# A nanobody against the small subunit of exodeoxyribonuclease VII

A phenylalanine stood at the centre of this site, on a helical face otherwise rich in glutamate and aspartate. The target was the exodeoxyribonuclease VII small subunit from Porphyromonadaceae, and the binder was a nanobody. Every structure and effect described here came from computational prediction, not measurement.

Target sequence: MSENKTYTEAMRRLEEIVRVIEHESPDVDELTKLAEEAIALIDFCREKLTVADKQIEELMAKLS

Starting nanobody: EVQLVESGGGVVQPGGSLRLSCAASGFTSDPAAMYWYRQAAGIERELIASIFGSGLTLYVDSVKGRFTISRDNSENTMYLQMNSLRAEDTGLYYCAAIVARGLGYDKYWGQGTLVTVSS

Predicted starting complex, target first:
Amino acid sequence: MSENKTYTEAMRRLEEIVRVIEHESPDVDELTKLAEEAIALIDFCREKLTVADKQIEELMAKLS
Amino acid sequence: EVQLVESGGGVVQPGGSLRLSCAASGFTSDPAAMYWYRQAAGIERELIASIFGSGLTLYVDSVKGRFTISRDNSENTMYLQMNSLRAEDTGLYYCAAIVARGLGYDKYWGQGTLVTVSS
Repeated sequence: MSENKTYTEAMRRLEEIVRVIEHESPDVDELTKLAEEAIALIDFCREKLTVADKQIEELMAKLS
Repeated sequence: EVQLVESGGGVVQPGGSLRLSCAASGFTSDPAAMYWYRQAAGIERELIASIFGSGLTLYVDSVKGRFTISRDNSENTMYLQMNSLRAEDTGLYYCAAIVARGLGYDKYWGQGTLVTVSS
């Protein structure tokens, strides 16, 4: 639940970045900074999902 | 050219504090995020703290409330303040940096600084 909250915080920030891009018309400099942050947040999320994938793979091996 | 150099590791008693530094140099653009990882013996390296260009900080639960990540853009240095240290915090601590490149990114790693928590 604690790691889920950290992943949720990252996803919430990604959603806010998308909202700002879609609705607040950021200038080129702001858009660039938002896109760069989104790239880093996606990397963060991939690392969390990789741990979850390994746990799922271990569980699936037990079921076969 | 691109370098991340960690420092500040050492031996400390349980309940003690350390401050790690990660000095960044050789970057042509500011990193979009910087991370701290730790690796205990026989365990996979674990991402424990992140700081993003917006100032957003994220922590894993095992360190939340005890560790604080911060960044000094004027000195191109990231810090990890570690308080209330426990034996399980013993390990090699790495910094990493994410630099955006078009639609992708490059990830750079430091060489690590050792933290030992023992009585």

Numbering ran sequentially along each chain, without an antibody scheme. The binder's L47, S50, F52 and L58 surrounded that phenylalanine, target F44, while CDR3 reached target E36, I39, D43 and E47. Each design was made by editing the incumbent, the best nanobody so far, and was compared with it.

## CDR2 and the neighbouring loops

L56F+L58I+A100Y left predicted affinity about the same. In CDR2, F56 kept leucine's contact with target R13 and added E9 and L41, while I58 lost target E9. In CDR3, Y100 lay against target I39 instead of E36. Elsewhere, salt bridges formed to target K5 and E9, but binder Y35 lost its hydrogen bonds. Gains and losses may have cancelled.

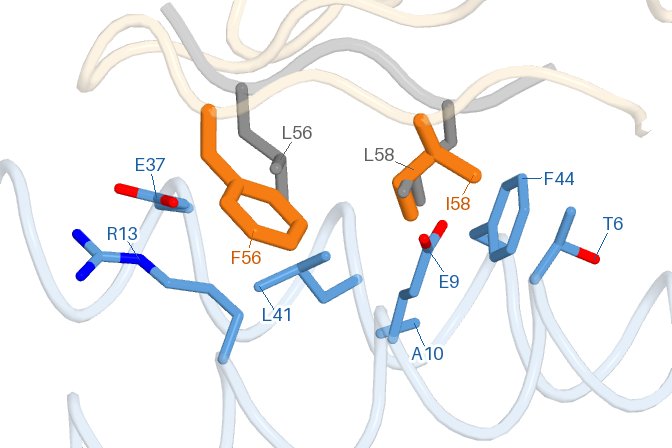
L58I and L56F are shown near target T6, E9, R13 and F44, with old side chains gray, new ones orange and target residues blue. Only one of the repeated predictions is pictured each time, with dashes for its possible hydrogen bonds; the text follows the consensus of the predictions, so the two can differ.

With A32R+A33V+L56F, the modelled interface deteriorated. In CDR1, A32 had rested on target E36 and A33 had grazed target A40, while L56 in CDR2 had met target R13. Every edit added bulk, so crowding was plausible, but the complex could not be placed reliably and no single edit could be blamed.

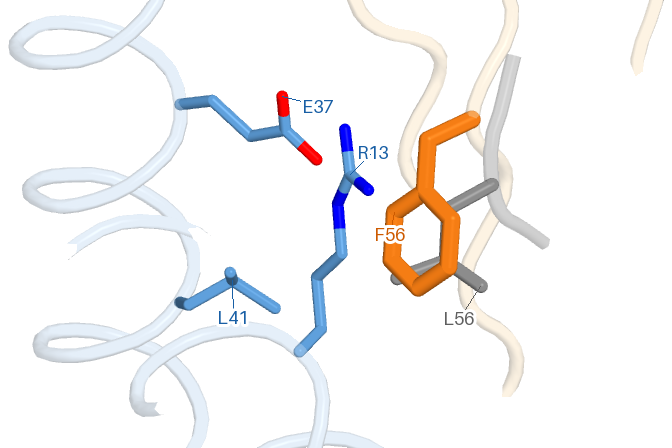
L56F is shown with target R13, E37 and L41.

Predicted affinity decreased with I98L+A100L+K107H, all in CDR3. Binder I98 had touched target A40 and D43, A100 had met target E36, and K107 had formed salt bridges with target D43 and E47. Histidine, shorter and mostly uncharged, would probably replace that lysine poorly, although the new geometry was uncertain and either leucine could have contributed.

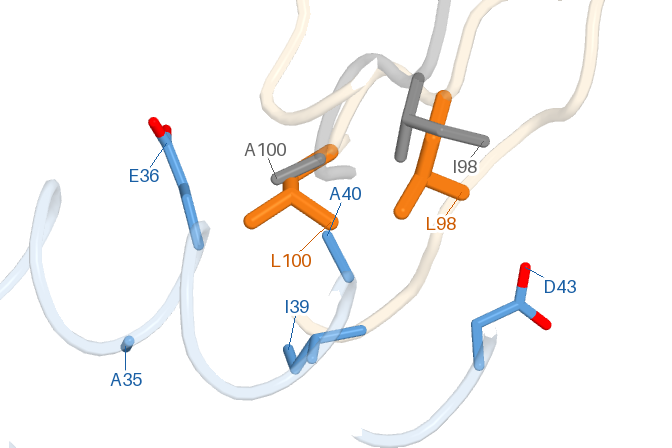
I98L and A100L appear beside target E36, I39, A40 and D43.

## CDR3 and the acidic helix

Y105K made little difference to predicted affinity. The CDR3 tyrosine had lain against target I39 and D43 and hydrogen-bonded to the aspartate. Lysine formed a salt bridge with D43 but gave up I39, apparently an even trade of nonpolar contact for charge pairing.

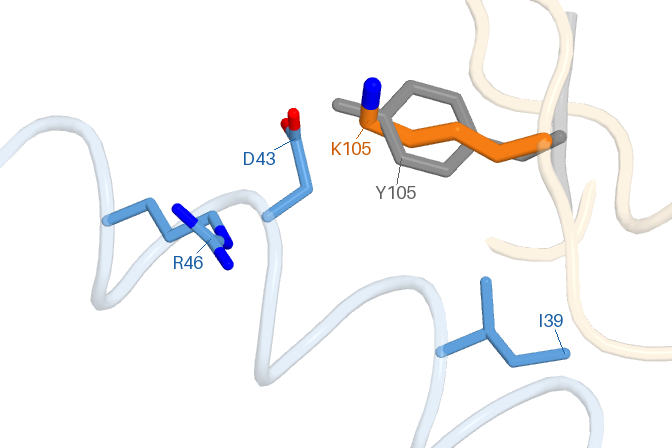
Y105K is shown with target I39, D43 and R46.

For L58F+I98R+G104N, predicted affinity was lower. Binder L58 had fitted among target T6, E9, A10 and F44, I98 had covered target A40 and D43, and G104 had only brushed target I39. Larger side chains may not have fitted these places, but no dependable structure emerged to show which mattered.

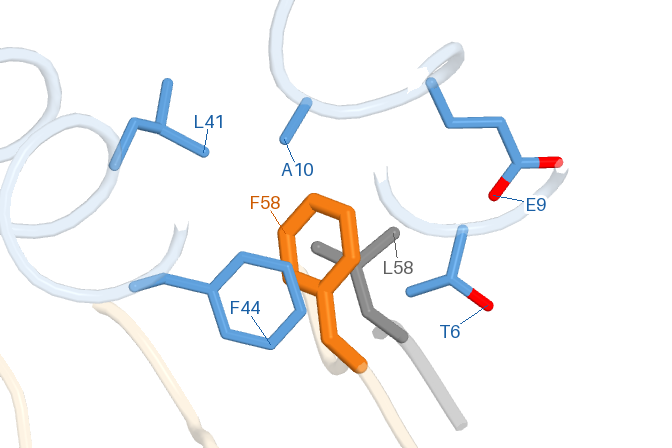
L58F appears among target T6, E9, A10 and F44.

Y59R+G102R+Y105L left predicted affinity roughly level. In CDR2, Y59 had bonded to target T6 through its backbone, which another residue could also do, and G102 had scarcely reached target I39. Leucine at binder position 105 could not retain tyrosine's hydrogen bond to target D43. The new pose was uncertain, making this weak evidence of tolerance.

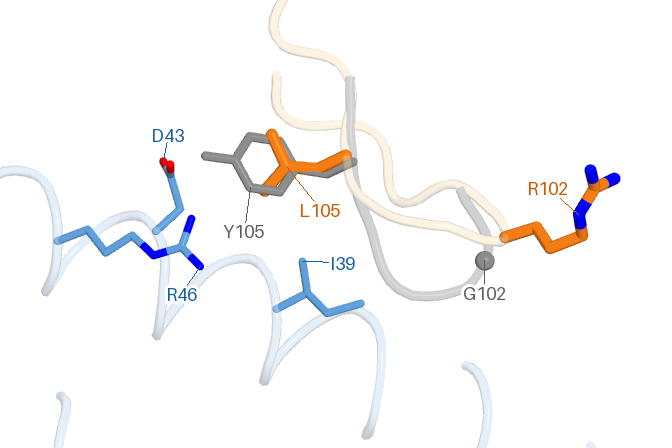
Y105L and G102R are shown near target I39, D43 and R46.

The modelled interface deteriorated with A100R alone. The CDR3 alanine had sat against target E36, seemingly a natural partner for arginine, yet no trustworthy pose resulted. Space may have mattered more than charge here, although tyrosine had been accommodated at this position alongside other edits.

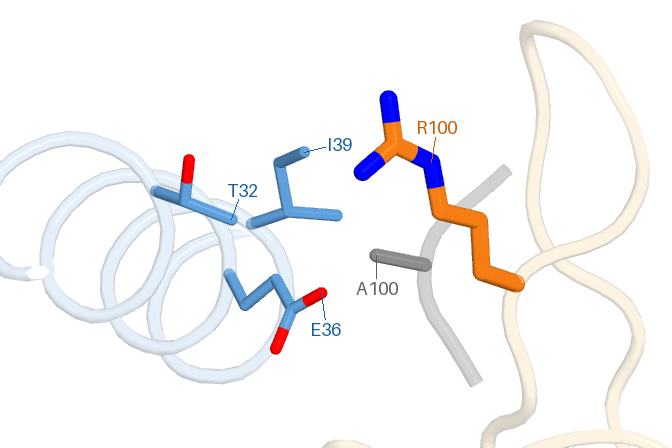
A100R appears with target T32, E36 and I39.

Y105R increased predicted affinity, and this design became the incumbent. Arginine kept tyrosine's packing on target I39 and replaced the hydrogen bond to target D43 with a salt bridge. Lysine had made the bridge but lost I39, suggesting that the combination mattered. Elsewhere, binder Y35, E44 and A100 gained contacts with target F44, K54 and I39, respectively.

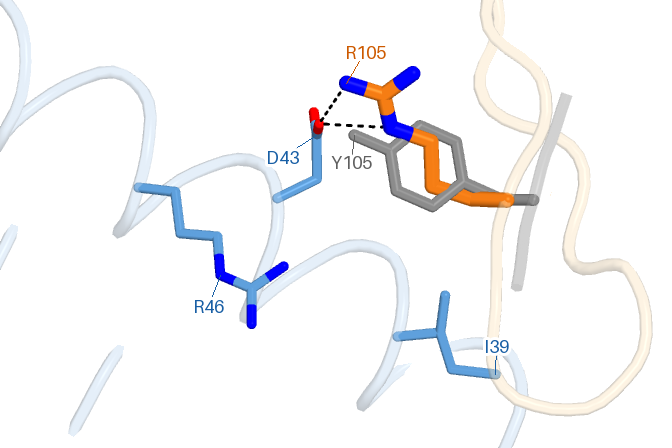
Y105R is shown beside target I39, D43 and R46.

## The target helix from E36 to F44

Predicted affinity decreased sharply with S54K. The small CDR2 serine had hydrogen-bonded to target E37. Lysine could in principle pair with that glutamate, but its length may have been awkward, or nearby target R13 may have repelled it. The prediction was too uncertain to settle the matter.

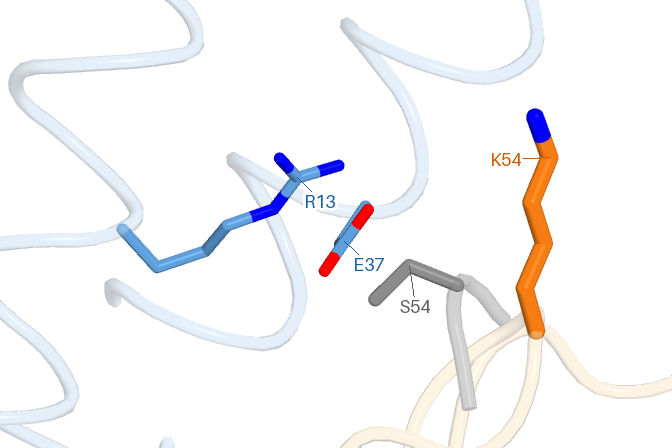
S54K, laid onto the earlier design's pose, is shown with target R13 and E37.

R105N gave a lower predicted affinity. The incumbent's arginine had spanned target I39 and D43, whereas asparagine was neutral and probably too short to do so. Its contacts could not be established, but the outcome fitted the idea that this CDR3 position benefited from reach and charge together.

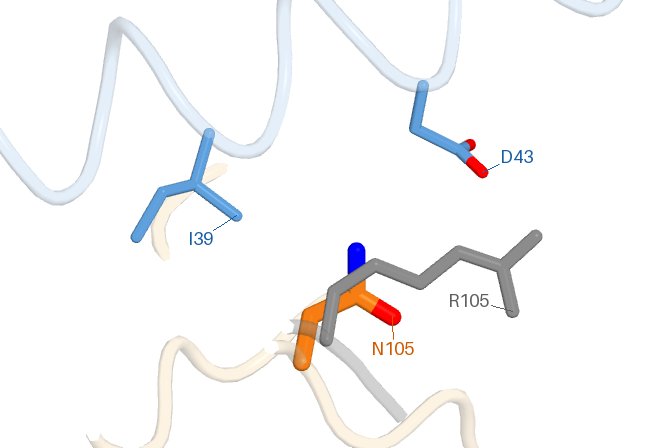
R105N appears next to target I39 and D43.

With A32Y, the modelled interface deteriorated greatly. Alanine's methyl group had placed CDR1 close against target E36. No reliable arrangement was found for the tyrosine design, perhaps because a ring could not fit between loop and helix.

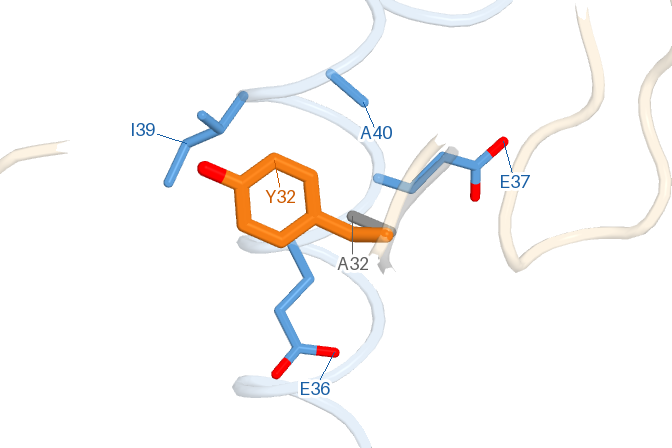
A32Y is shown with target E36, E37, I39 and A40.

A32W also made predicted affinity much lower. A still larger ring replaced the methyl group beside target E36, and again the binding geometry was unresolved. Together with the earlier design containing A32R, the aromatic edits suggested that binder position 32 had little spare room.

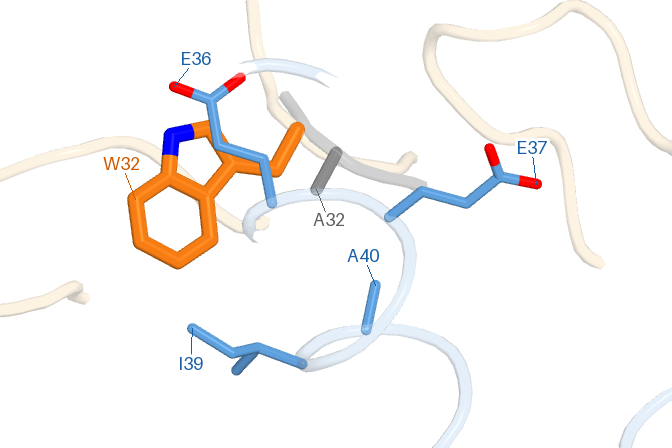
A32W is shown with target E36, E37, I39 and A40.

Y35N+F52V+A100R brought a large decrease in predicted affinity. Binder Y35 had hydrogen-bonded to target D43 and the helix backbone, F52 had covered target E37, A40, L41 and F44, and A100 had touched target E36 and I39. Shrinking the aromatics may have hollowed out the interface. However, no credible pose was available, and A100R had already been unfavorable alone.

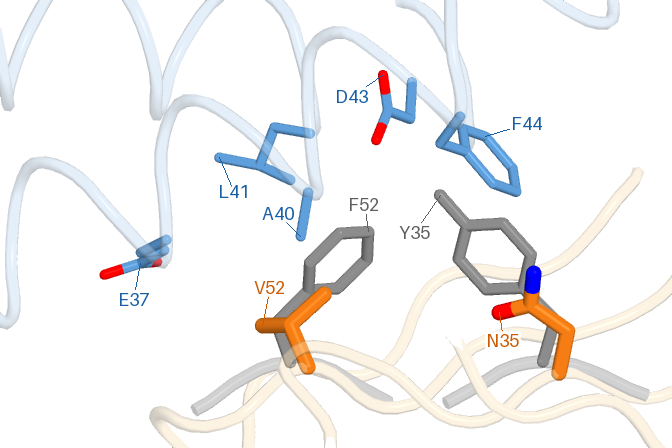
F52V and Y35N appear near target E37, A40, L41, D43 and F44.

## The nonpolar centre and its edges

The modelled interface improved with L58I, which joined R105 in the incumbent. Like leucine, the CDR2 isoleucine touched target T6, E9, A10 and F44. Branching closer to the backbone might have altered the fit, but the unchanged contacts did not explain the gain.

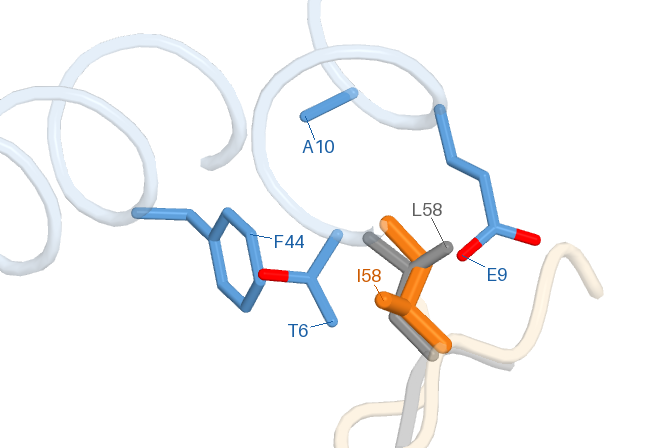
L58I is shown among target T6, E9, A10 and F44.

After I98V, predicted affinity was essentially unchanged. Valine, a carbon smaller, still reached target A40 from CDR3. Binder K107 gained a salt bridge with target D43, while framework L47 lost contact with target E47. The incumbent kept its isoleucine.

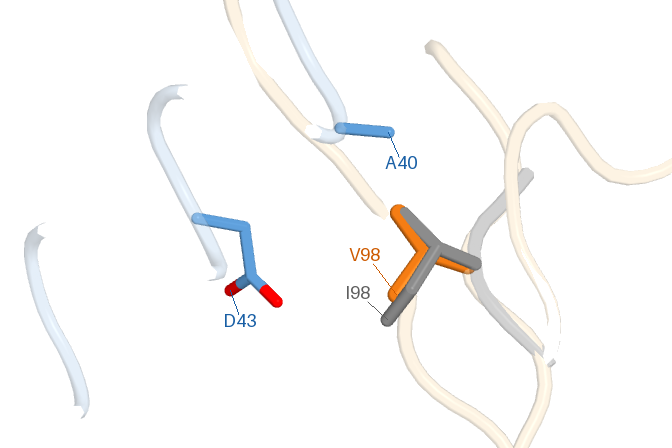
I98V appears beside target A40 and D43.

Predicted affinity was higher with Y35F+G53S+I98V, and all three edits were carried forward. Lacking tyrosine's hydroxyl, F35 in CDR1 lost the hydrogen bonds to target D43 and the A40 and F44 backbone, and it only grazed F44. In CDR2, S53 remained marginal to target E37, while V98 kept the contact with target A40. Binder L47 again parted from target E47.

These contacts did not account for the improvement. I98V alone had been neutral, which pointed to the other edits or to the combination, without distinguishing among them.

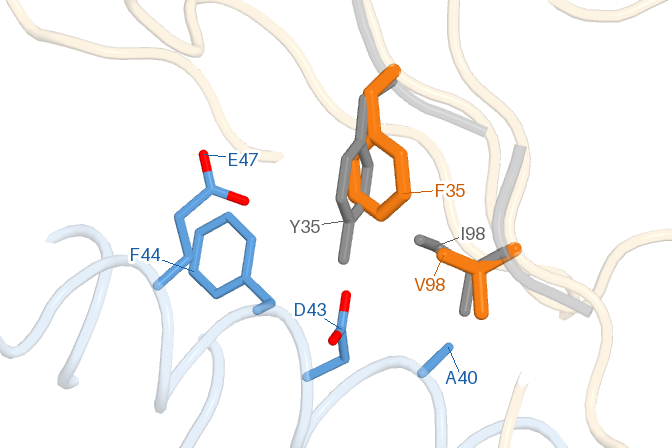
Y35F and I98V are shown with target A40, D43, F44 and E47.

The reversal I58L left the modelled interface about as good as before. Leucine retained target T6, E9 and F44 but lost A10. Isoleucine stayed in the incumbent, although its earlier advantage seemed to depend on the surrounding sequence.

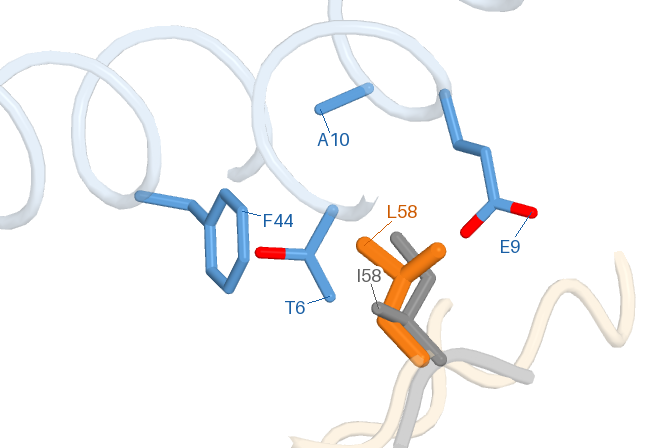
I58L appears among target T6, E9, A10 and F44.

With L103I, predicted affinity held steady. Either side chain merely skimmed target I39 from CDR3, so moving the branch probably had little to act on. The edit was not kept.

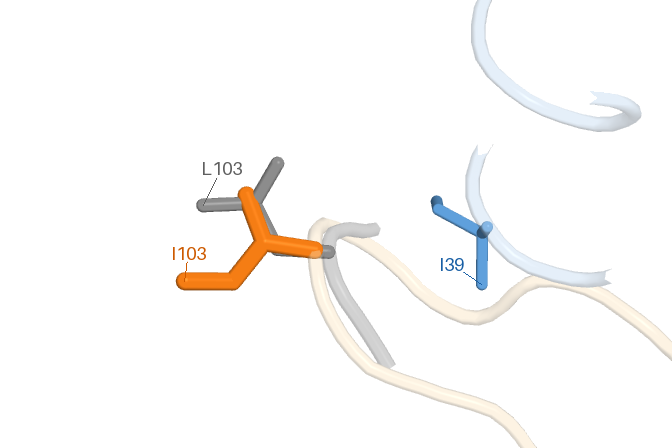
L103I is shown near target I39.

S50L+F52G+G104P made the modelled interface deteriorate severely. Binder S50 had touched target F44, F52 had spread across target E37, A40, L41 and F44, and G104 had lain at the fringe of target I39. Leucine might have crowded the centre, glycine removed a broad packing surface, and proline could have distorted CDR3. Without a dependable pose or separate edits, these causes remained entangled.

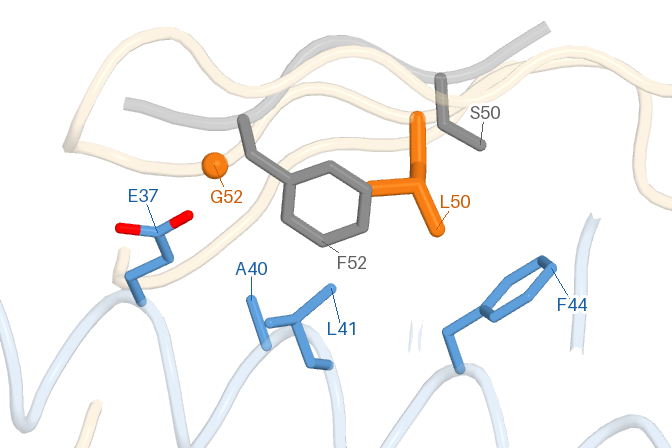
F52G and S50L appear with target E37, A40, L41 and F44.

## The whole interface

The best design carried Y35F+G53S+L58I+I98V+Y105R. Its predicted affinity was much higher than that of the starting nanobody, and its interface was modelled with moderate confidence.

Final nanobody: EVQLVESGGGVVQPGGSLRLSCAASGFTSDPAAMFWYRQAAGIERELIASIFSSGLTIYVDSVKGRFTISRDNSENTMYLQMNSLRAEDTGLYYCAAVVARGLGRDKYWGQGTLVTVSS

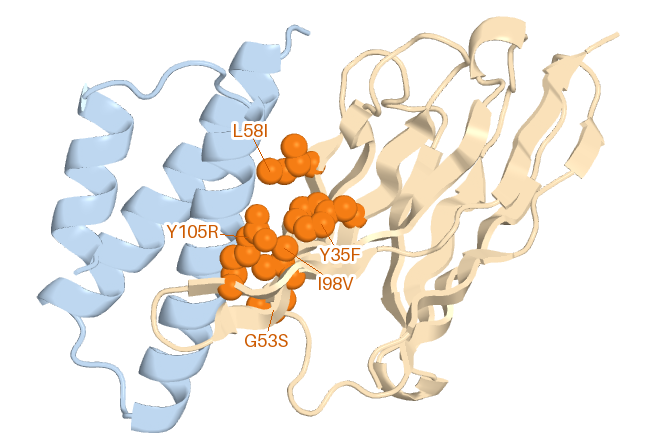
The final complex is shown with the target pale blue, the binder pale orange and side chains that differ from the start as orange spheres.

The predictions favored close packing around target F44 and A40, with an aromatic F52, a small S50 and branched nonpolar residues at binder positions 47, 58 and 98. Support for F52 and S50 came only from contacts and combined edits, and L47 was never varied. Isoleucine or leucine served at 58, and isoleucine or valine at 98. Position 35 could do without its hydroxyl in the final combination.

Along the acidic helix, the predictions favored well-placed polar groups. Binder R105 paired with target D43 while covering I39, K107 bridged target D43 and E47, framework Y37 hydrogen-bonded to target E47, and S54 to target E37. They argued against bulk at binder position 32, asparagine at 105, and combinations that removed the F52 ring. They also disfavored lysine at 54 and arginine at 100, even though each position faced a target glutamate.